Design review: a helical minibinder against an extensin-like domain from Klebsiella

The target is an extensin-like C-terminal domain-containing protein from Klebsiella; the sequence used may be only one domain of it. The structures and binding effects described here were all inferred by computation, and none was observed in an experiment.

Target sequence: MADSEGSCPLRNVVRVANFGSVQLSSSFLASCPLALSSALYIEQQAKPLTRQLMASDLRQIDHLGSFACRNIYHRQQARRSEHATADALDVSGFRLADGRRVSVLQGWRSETSRPWLAALLSSSCHYFGNALGPEYNAAHANHFHFGMRGQGFCF

Starting design, a minibinder of 69 residues: RRRRRFIREAKKFVRQQAKIFAPNMTERQRKFFEKMLQALDEAEKEAEDDDSDDSFTLEVGGIEFIIFN

Predicted complex (target, then binder):
């Protein structure tokens, strides 16, 4: 914690270990809004949609992380992205209780999982400030970005 | 100290989100908001009685948060 405060100080963050019955590929640092909006979204949308559309329970979320301090200080003035304040999480995939694993990259191209992944992304709009997926640009081909900044901007 | 600040911020945030969802809130959503607020109220009372500087685990609605000093 102290070592990460040099160029990207964090205030009032927590480490999220799990979302109850939904596990994480690793713990992640989150601002209070990110942690709580994620909890609300998972319980109220992701879990029911997974049962409805995939006939299994959501067991685990695989992610690429939340906090990343891009310390390109002089040349670009470390642009304070949502990841630099632990206000965004990049989700790369999901694991279901029946053993299926669905990545965003391959699942977005699958006829059976695409409708589920699309519902997961679209339903997130009311919980996050921005939610970006594979249709937004090529950089998001392999993950969903769930960030707290903005007014419910989704692609 | 940090746990109390986090808990107070969390309660404020949950209440704000409940207002946003209120026009279209389902019974399932309403119960979960109530469960979260109840858990946060209980955690706030425990934080008043425990002034440890160590990290601690906070559970809200079955969800586990770890607060580091």
């Amino acid at each position: 914690m102290a070592d990460s405060e040099g160029s990207c100080p964090l205030r009032n963050v927590v480490r999220v270990a799990n979302f109850g019955s939904v596990q994480l590929s690793s713990s992640f640092l989150a601002s209070c809004p990110l942690a709580l909006s994620s909890a609300l979204y998972i319980e109220q949308q992701a879990k029911p949609l997974t049962r409805q559309l995939m006939a299994s329970d959501l067991r685990q979320i695989d992610h690429l992380g939340s906090f990343a301090c891009r310390n390109i200080y002089h040349r670009q003035q470390a642009r304070r992205s949502e990841h630099a304040t632990a206000d965004a999480l990049d989700v790369s995939g999901f694991r279901l209780a029946d053993g299926r694993r669905v990545s965003v990259l391959q699942g977005w191209r699958s006829e059976t999982s695409r409708p589920w992944l699309a519902a997961l992304l679209s339903s997130s709009c009311h919980y996050f400030g921005n939610a970006l997926g594979p249709e937004y640009n090529a950089a998001h081909a392999n993950h969903f970005h769930f960030g707290m900044r903005g007014q419910g901007f989704c692609f | 100290r940090r746990r109390r600040r986090f808990i107070r911020e969390a309660k404020k945030f949950v209440r704000q989100q409940a207002k946003i969802f209120a026009p279209n809130m389902t019974e399932r959503q309403r119960k979960f908001f109530e469960k979260m607020l109840q858990a946060l109220d209980e955690a706030e009372k425990e934080a008043e009685d425990d002034d440890s500087d160590d990290s601690f685990t906070l559970e809200v609605g079955g969800i586990e948060f770890i607060i580091f000093n």

The starting design sat on the target with two helices and a strand. Its first helix ran along the target helix that holds Cys32, Pro33, Leu36, Ser37 and Leu40. There the binder's Phe6, Glu9, Phe13 and Gln17 made contact in turn, and Phe21 reached His126 and Tyr127. The second helix placed Phe32, Phe33 and Met36 around the target's Leu40, while Arg28 formed a salt bridge with the target's Glu43. Near the binder's C-terminus, residues 62 to 68 lay along the target strand from Val14 to Phe19, joined to it largely by backbone hydrogen bonds. This design was the first template. Each mutant was compared with the template of the moment and replaced it only if predicted to bind better.

1. The first mutant carried Glu64Tyr, in the binder's edge strand. Glu64 paired with the target's Ala17 through the backbone, packed against it, and hydrogen-bonded to the target's Asn18 with both backbone and side chain. With Glu64Tyr, this binder was predicted to grip the target about the same, and the template stayed. Tyr64 kept the backbone pairing with Ala17 and packed on Asn18, but lost the hydrogen bonds to Asn18. The new packing probably made up for the lost polar contacts.

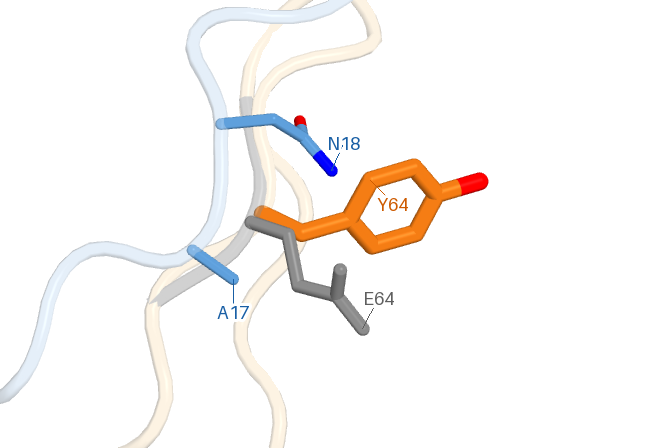
Glu64Tyr in close-up, with the old side chain gray, the new one orange and the target's Ala17 and Asn18 blue. Here and below, any dashes link polar atoms that lie close in one sampled model; the text goes by what most predictions agree on, which may be fewer bonds.

2. The next mutant carried Glu9Ile, on the first helix. Glu9 hydrogen-bonded to the target's Asn12 and packed on Cys32. The substitution was predicted to be destabilizing for binding, so the template was kept. The model did not place Ile9 with confidence, so its contacts cannot be read. A likely reason is that isoleucine's side chain cannot hydrogen-bond to Asn12.

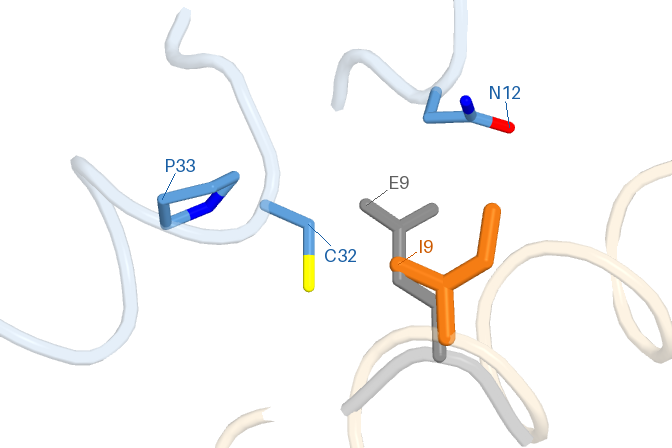
Glu9Ile beside the target's Asn12, Cys32 and Pro33.

3. Phe21Thr changed the far end of the first helix, where Phe21 packed on the target's His126 and Tyr127. With it, the binder was expected to bind less tightly, and the template was unchanged. Thr21 held no steady contact with the target. Small new contacts appeared elsewhere, from the binder's Phe6 to Asn12 and from its Ala10 to Leu36, but evidently did not compensate. Threonine is probably too small to replace the aromatic packing.

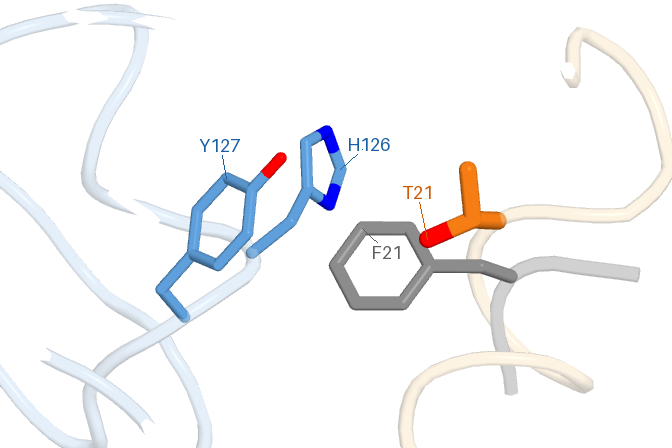
Phe21Thr beside the target's His126 and Tyr127.

4. This mutant combined Phe13Ala + Phe33Leu. Phe13, midway along the first helix, packed on the target's Pro33, Leu36 and Ser37; Phe33, on the second helix, packed on Leu40. If the binder took on both, its engagement with the target would likely be severely impaired, and the template stayed. Neither new residue was placed confidently. Both substitutions remove an aromatic ring from a greasy surface, a plausible cause, but the pair does not show which mattered more.

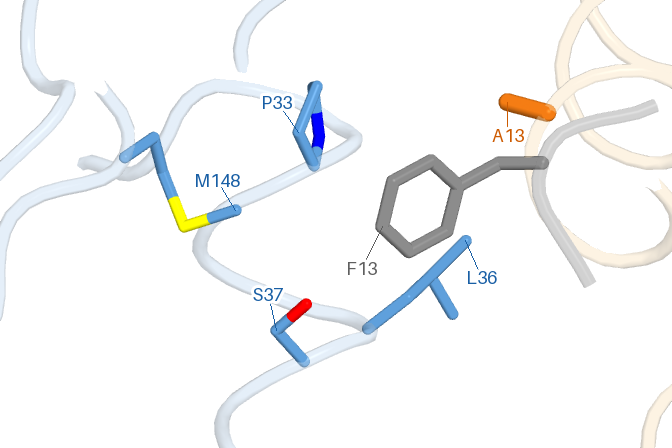
Phe13Ala laid onto the template's pose, beside the target's Pro33, Leu36, Ser37 and Met148.

5. Arg5Asp + Glu64Thr came next. Arg5, near the start of the first helix, made only glancing contact with the target's Asn12, while Glu64 had the strand contacts described in the first trial. With the pair, this binder was predicted to grip the target better, and it became the new template. Asp5 made a hydrogen bond to Asn12 through its backbone. Thr64 kept the contacts of Glu64 and added backbone pairing with Asn18, and the binder's Phe65 now also packed on Leu36. The added hydrogen bonds may account for the gain, which cannot be divided between the two substitutions.

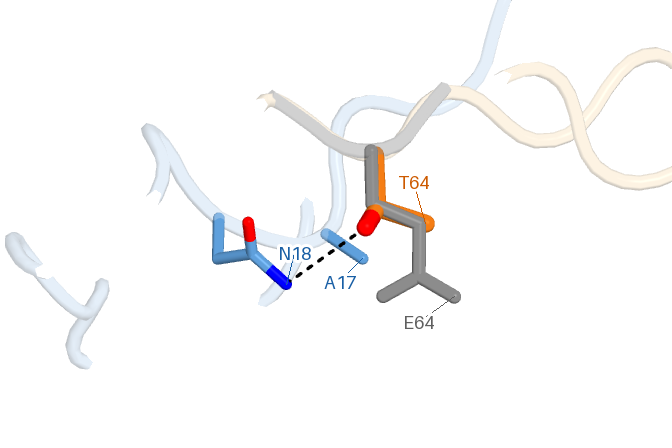
Glu64Thr beside the target's Ala17 and Asn18.

6. Gln29Asp was made on the second helix, where Gln29 packed on the target's Gln44. The substitution was predicted to be stabilizing for binding, and the mutant was carried forward as the template. Asp29 still packed on Gln44, while the binder's Gly62 lost its backbone hydrogen bond with the target's Gly20. These contacts do not explain the improvement.

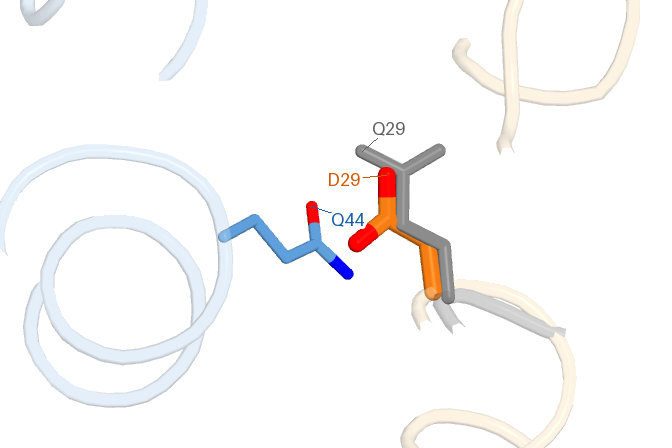
Gln29Asp beside the target's Gln44.

7. Asp5Asn + Phe6His altered two neighbors on the first helix. Asp5 held its backbone hydrogen bond to the target's Asn12, and Phe6 packed on Asn12, Val14 and Cys32. With both, the binder was expected to bind far less tightly, and the template remained. Neither new residue had a reliable position. Histidine is more polar than phenylalanine and may suit the greasy contact with Val14 poorly, though Asp5Asn could also have contributed.

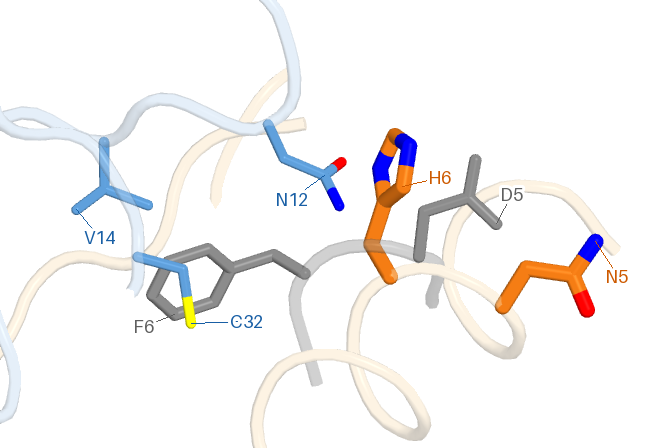
Phe6His and Asp5Asn laid onto the template's pose, beside the target's Asn12, Val14 and Cys32.

8. Glu9Tyr + Ala10Gly followed. Glu9 bridged to the target's Asn12 and packed on Cys32, while Ala10 only grazed Cys32 and Leu36. If the binder took on this pair, its engagement with the target would likely be much impaired, so the template held. Tyr9 packed on Cys32 and Pro33 but no longer hydrogen-bonded to Asn12; Gly10 grazed the same residues as before. The lost hydrogen bond is one possible reason, but the effect of Ala10Gly was not separated from it.

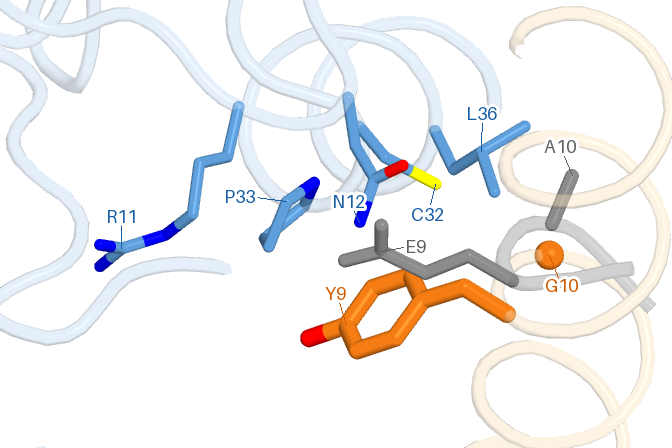
Glu9Tyr and Ala10Gly beside the target's Arg11, Asn12, Cys32, Pro33 and Leu36.

9. Glu9Ala + Phe21Met joined two positions already met: Glu9, touching the target's Asn12 and Cys32, and Phe21, packed on His126 and Tyr127. With both, this binder was predicted to grip the target far worse, and the template was retained. Neither replacement was confidently placed. Alanine cannot supply the side-chain hydrogen bond and methionine has no aromatic ring; either loss, or both, could be responsible.

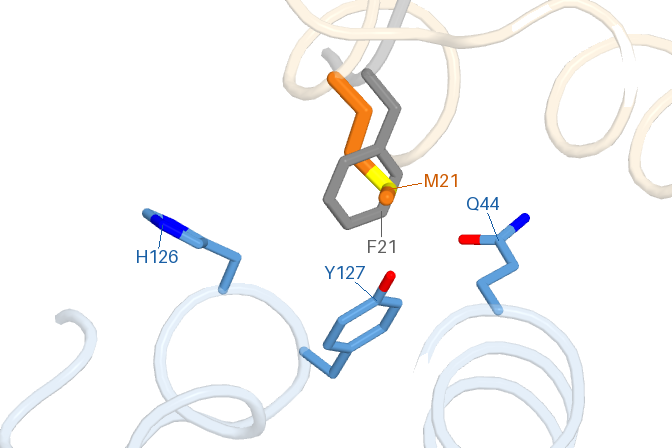
Phe21Met beside the target's Gln44, His126 and Tyr127.

10. Asp5Thr + Gln17Leu was tested on the first helix. Asp5 hydrogen-bonded to the target's Asn12 through its backbone, and Gln17 packed on Leu40. The pair was predicted to be strongly destabilizing for binding, and the template stayed in place. The model gave no trustworthy position for either residue. Leucine might have been expected to suit Leu40, so the contacts leave the result unexplained.

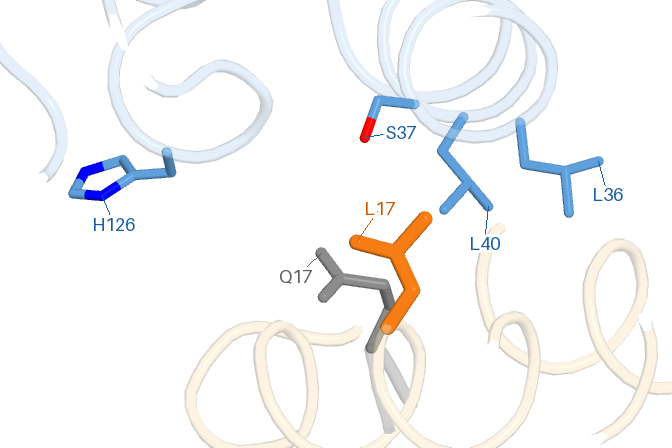
Gln17Leu laid onto the template's pose, beside the target's Leu36, Ser37, Leu40 and His126.

11. Glu9Val + Asp29Thr touched both helices. Glu9 contacted the target's Asn12 and Cys32, and Asp29 packed on Gln44. With these substitutions, the binder was expected to bind far less tightly, and the template was not replaced. Val9 still packed on Cys32 but lost the hydrogen bond to Asn12, while Thr29 gained one to Gln44. Elsewhere, the binder's Gln17 and Met36 lost their packing on Leu40, and Phe21 moved from His126 toward Leu40. The missing bond to Asn12 may have contributed, but the pair leaves the cause open.

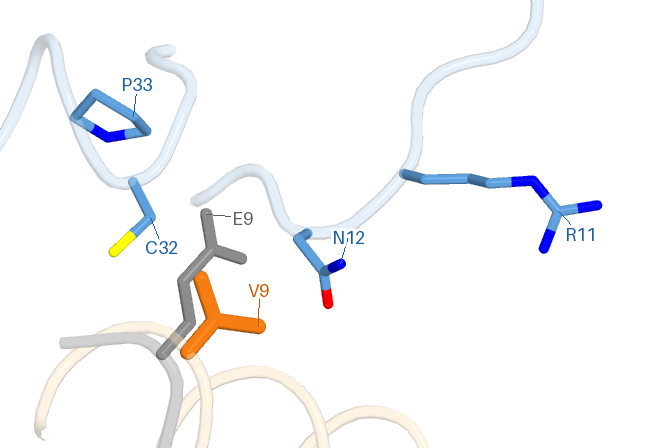
Glu9Val beside the target's Arg11, Asn12, Cys32 and Pro33.

12. Phe6Ser was tried alone. Phe6 packed on the target's Asn12, Val14 and Cys32. If the binder took on Phe6Ser, its engagement with the target would likely be badly impaired, and the template stood. Ser6 had no confident placement. Serine is small and polar, so it probably cannot fill the space the aromatic ring occupied.

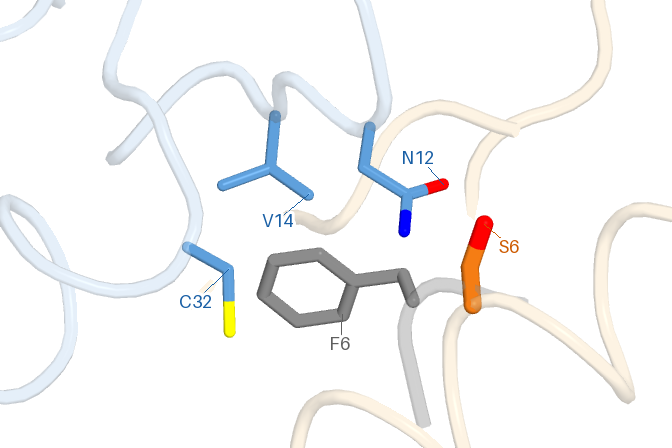
Phe6Ser laid onto the template's pose, beside the target's Asn12, Val14 and Cys32.

13. Phe6Pro + Arg28Asp paired the same position with one on the second helix. Phe6 had the packing just described. Arg28 formed a salt bridge with the target's Glu43 and a side-chain hydrogen bond to that residue's backbone, though it also sat near the positively charged Lys47. With both substitutions, this binder was predicted to grip the target far worse, leaving the template as it was. Neither residue was placed reliably. Aspartate would put a negative charge opposite Glu43, a likely penalty, but the loss of Phe6 could weigh as much.

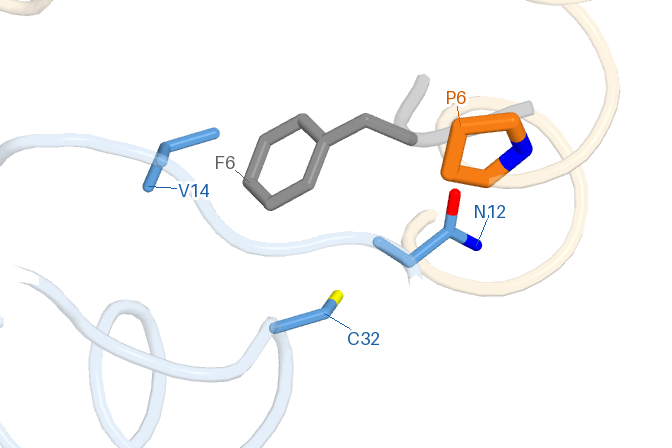
Phe6Pro laid onto the template's pose, beside the target's Asn12, Val14 and Cys32.

14. Phe13Met isolated a position on the first helix, where Phe13 packed on the target's Pro33, Leu36 and Ser37. The substitution was predicted to be strongly destabilizing for binding, and the template did not change. Met13 could not be placed with confidence. Methionine is greasy but not aromatic, which suggests that the ring itself matters here.

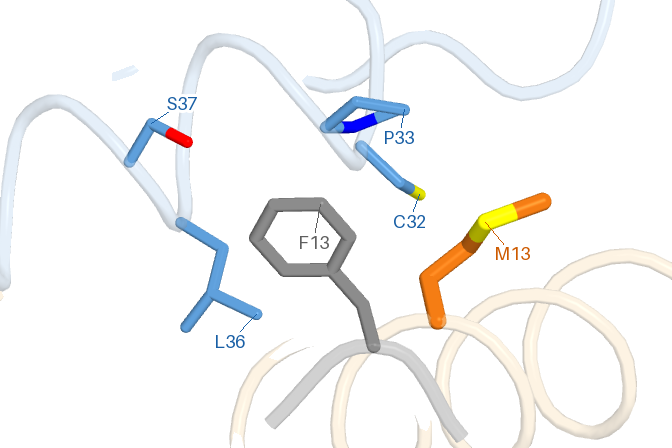
Phe13Met beside the target's Cys32, Pro33, Leu36 and Ser37.

15. Ile66Met was made in the edge strand. Ile66 paired with the target's Arg15 through the backbone, with no notable side-chain contact. With Ile66Met, the binder was expected to bind less tightly, and the template was kept. Met66 preserved the pairing, and the binder's Gly62 regained its backbone hydrogen bond with Gly20. However, Phe65 lost its contact with Leu36, and Arg28 came near the like-charged Arg51. The lost packing may be part of the reason.

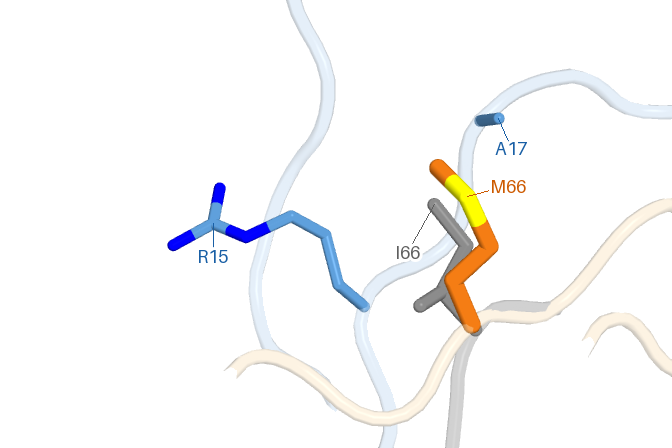
Ile66Met beside the target's Arg15 and Ala17.

16. Ile63Ser + Ile66Thr changed two residues of the same strand. Ile63 packed on the target's Phe19 and Ala39, and Ile66 held its backbone pairing with Arg15. If the binder took on the pair, its engagement with the target would likely be enhanced, and this mutant became the template. Ser63 kept only Phe19, and Thr66 kept the pairing. Gly62 again hydrogen-bonded to Gly20 through the backbone, and Arg28 no longer sat close to Lys47. Relief of that like-charge contact may have helped, but the share of each substitution is unknown.

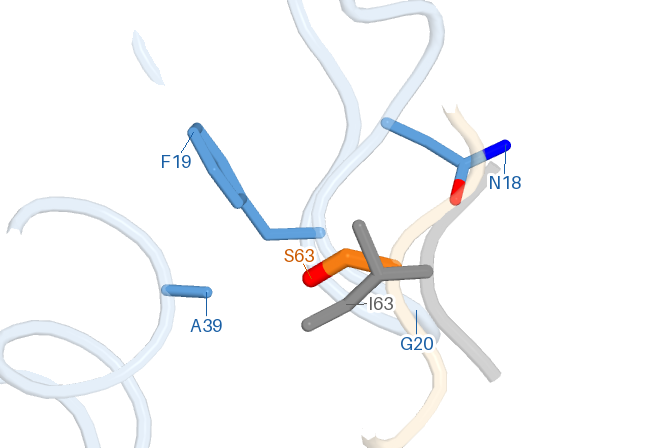
Ile63Ser beside the target's Asn18, Phe19, Gly20 and Ala39.

17. Asp53Gly + Phe65Leu combined a loop residue with no steady target contact and a strand residue that packed on the target's Val14, Val16, Ala35 and Leu36. With both, this binder was predicted to grip the target far worse, and the template was retained. The binder shifted on the target. Leu65 packed on Val16, Phe19 and Ala35, while Asp5 and Glu9 lost their hydrogen bonds to Asn12 and Gln17 left Leu40. A smaller, nonaromatic side chain at 65 may have loosened the fit, though Asp53Gly cannot be excluded.

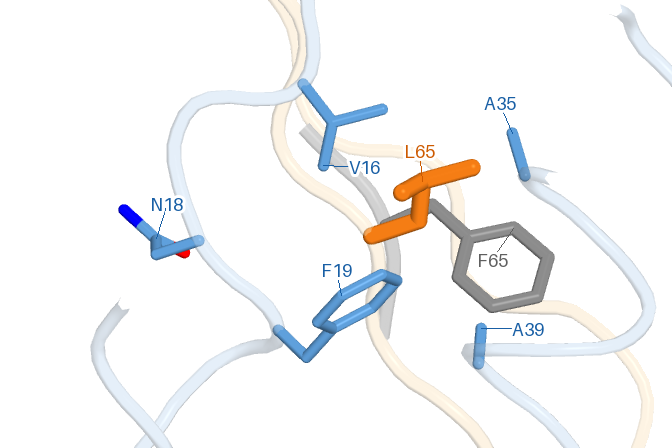
Phe65Leu, with the old binder laid onto the new pose, beside the target's Val16, Asn18, Phe19, Ala35 and Ala39.

18. Phe6Ser was examined again, now on the newer template. There Phe6 packed on the target's Val14 and Cys32 and hydrogen-bonded to Asn12 through its backbone. The substitution was again predicted to be strongly destabilizing for binding, and the template stayed. Ser6 was not confidently placed. As before, the likely reason is the loss of a large aromatic side chain.

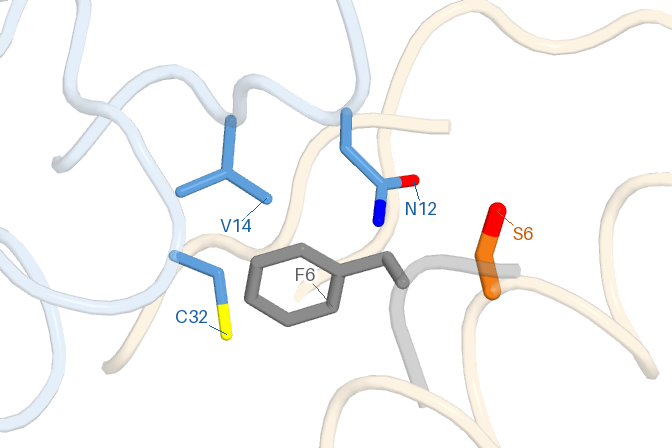
Phe6Ser laid onto the template's pose, beside the target's Asn12, Val14 and Cys32.

The best design overall was the mutant from trial 16, which carried Arg5Asp, Gln29Asp, Ile63Ser, Glu64Thr and Ile66Thr relative to the start. It was predicted to bind far better than the starting design.

Final design: RRRRDFIREAKKFVRQQAKIFAPNMTERDRKFFEKMLQALDEAEKEAEDDDSDDSFTLEVGGSTFTIFN

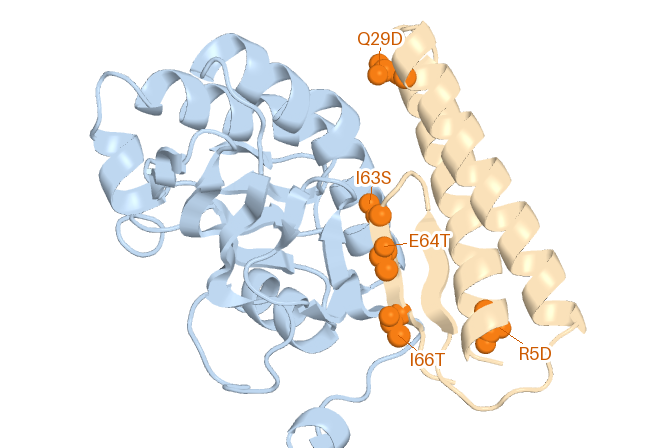
The whole final complex, with the target pale blue, the binder pale orange and the side chains that differ from the start shown as orange spheres.

What this target wants from a binder

The predictions favor large aromatic side chains along the first helix. Phe6 should face the target's Val14 and Cys32, and Phe13 should face Pro33, Leu36 and Ser37. Serine at 6 and methionine at 13 were each predicted to be very costly on their own. Phe21 suits His126 and Tyr127; threonine there was unfavorable alone, and methionine failed in a pair. Phe65 also appears worth keeping, though leucine was tested only alongside another change.

Glu9 is best kept for its hydrogen bond to Asn12. Isoleucine was worse alone, and alanine, valine and tyrosine all fared badly in pairs. Arg28 matches the charge of Glu43, and its reversal to aspartate is best avoided, although that too was tested only in a pair.

The edge strand is more forgiving of side-chain changes while its backbone pairing with the target's strand is kept. At 64, tyrosine was neutral and threonine belonged to a favorable pair. At 63 and 66, serine and threonine improved the prediction together, whereas methionine at 66 was unfavorable. Aspartate at 29 helped alone, for reasons the contacts do not show, and aspartate at 5 was part of a favorable pair. In short, the predictions favor keeping the aromatic anchors and the polar links to Asn12 and Glu43, and exploring small polar residues along the strand.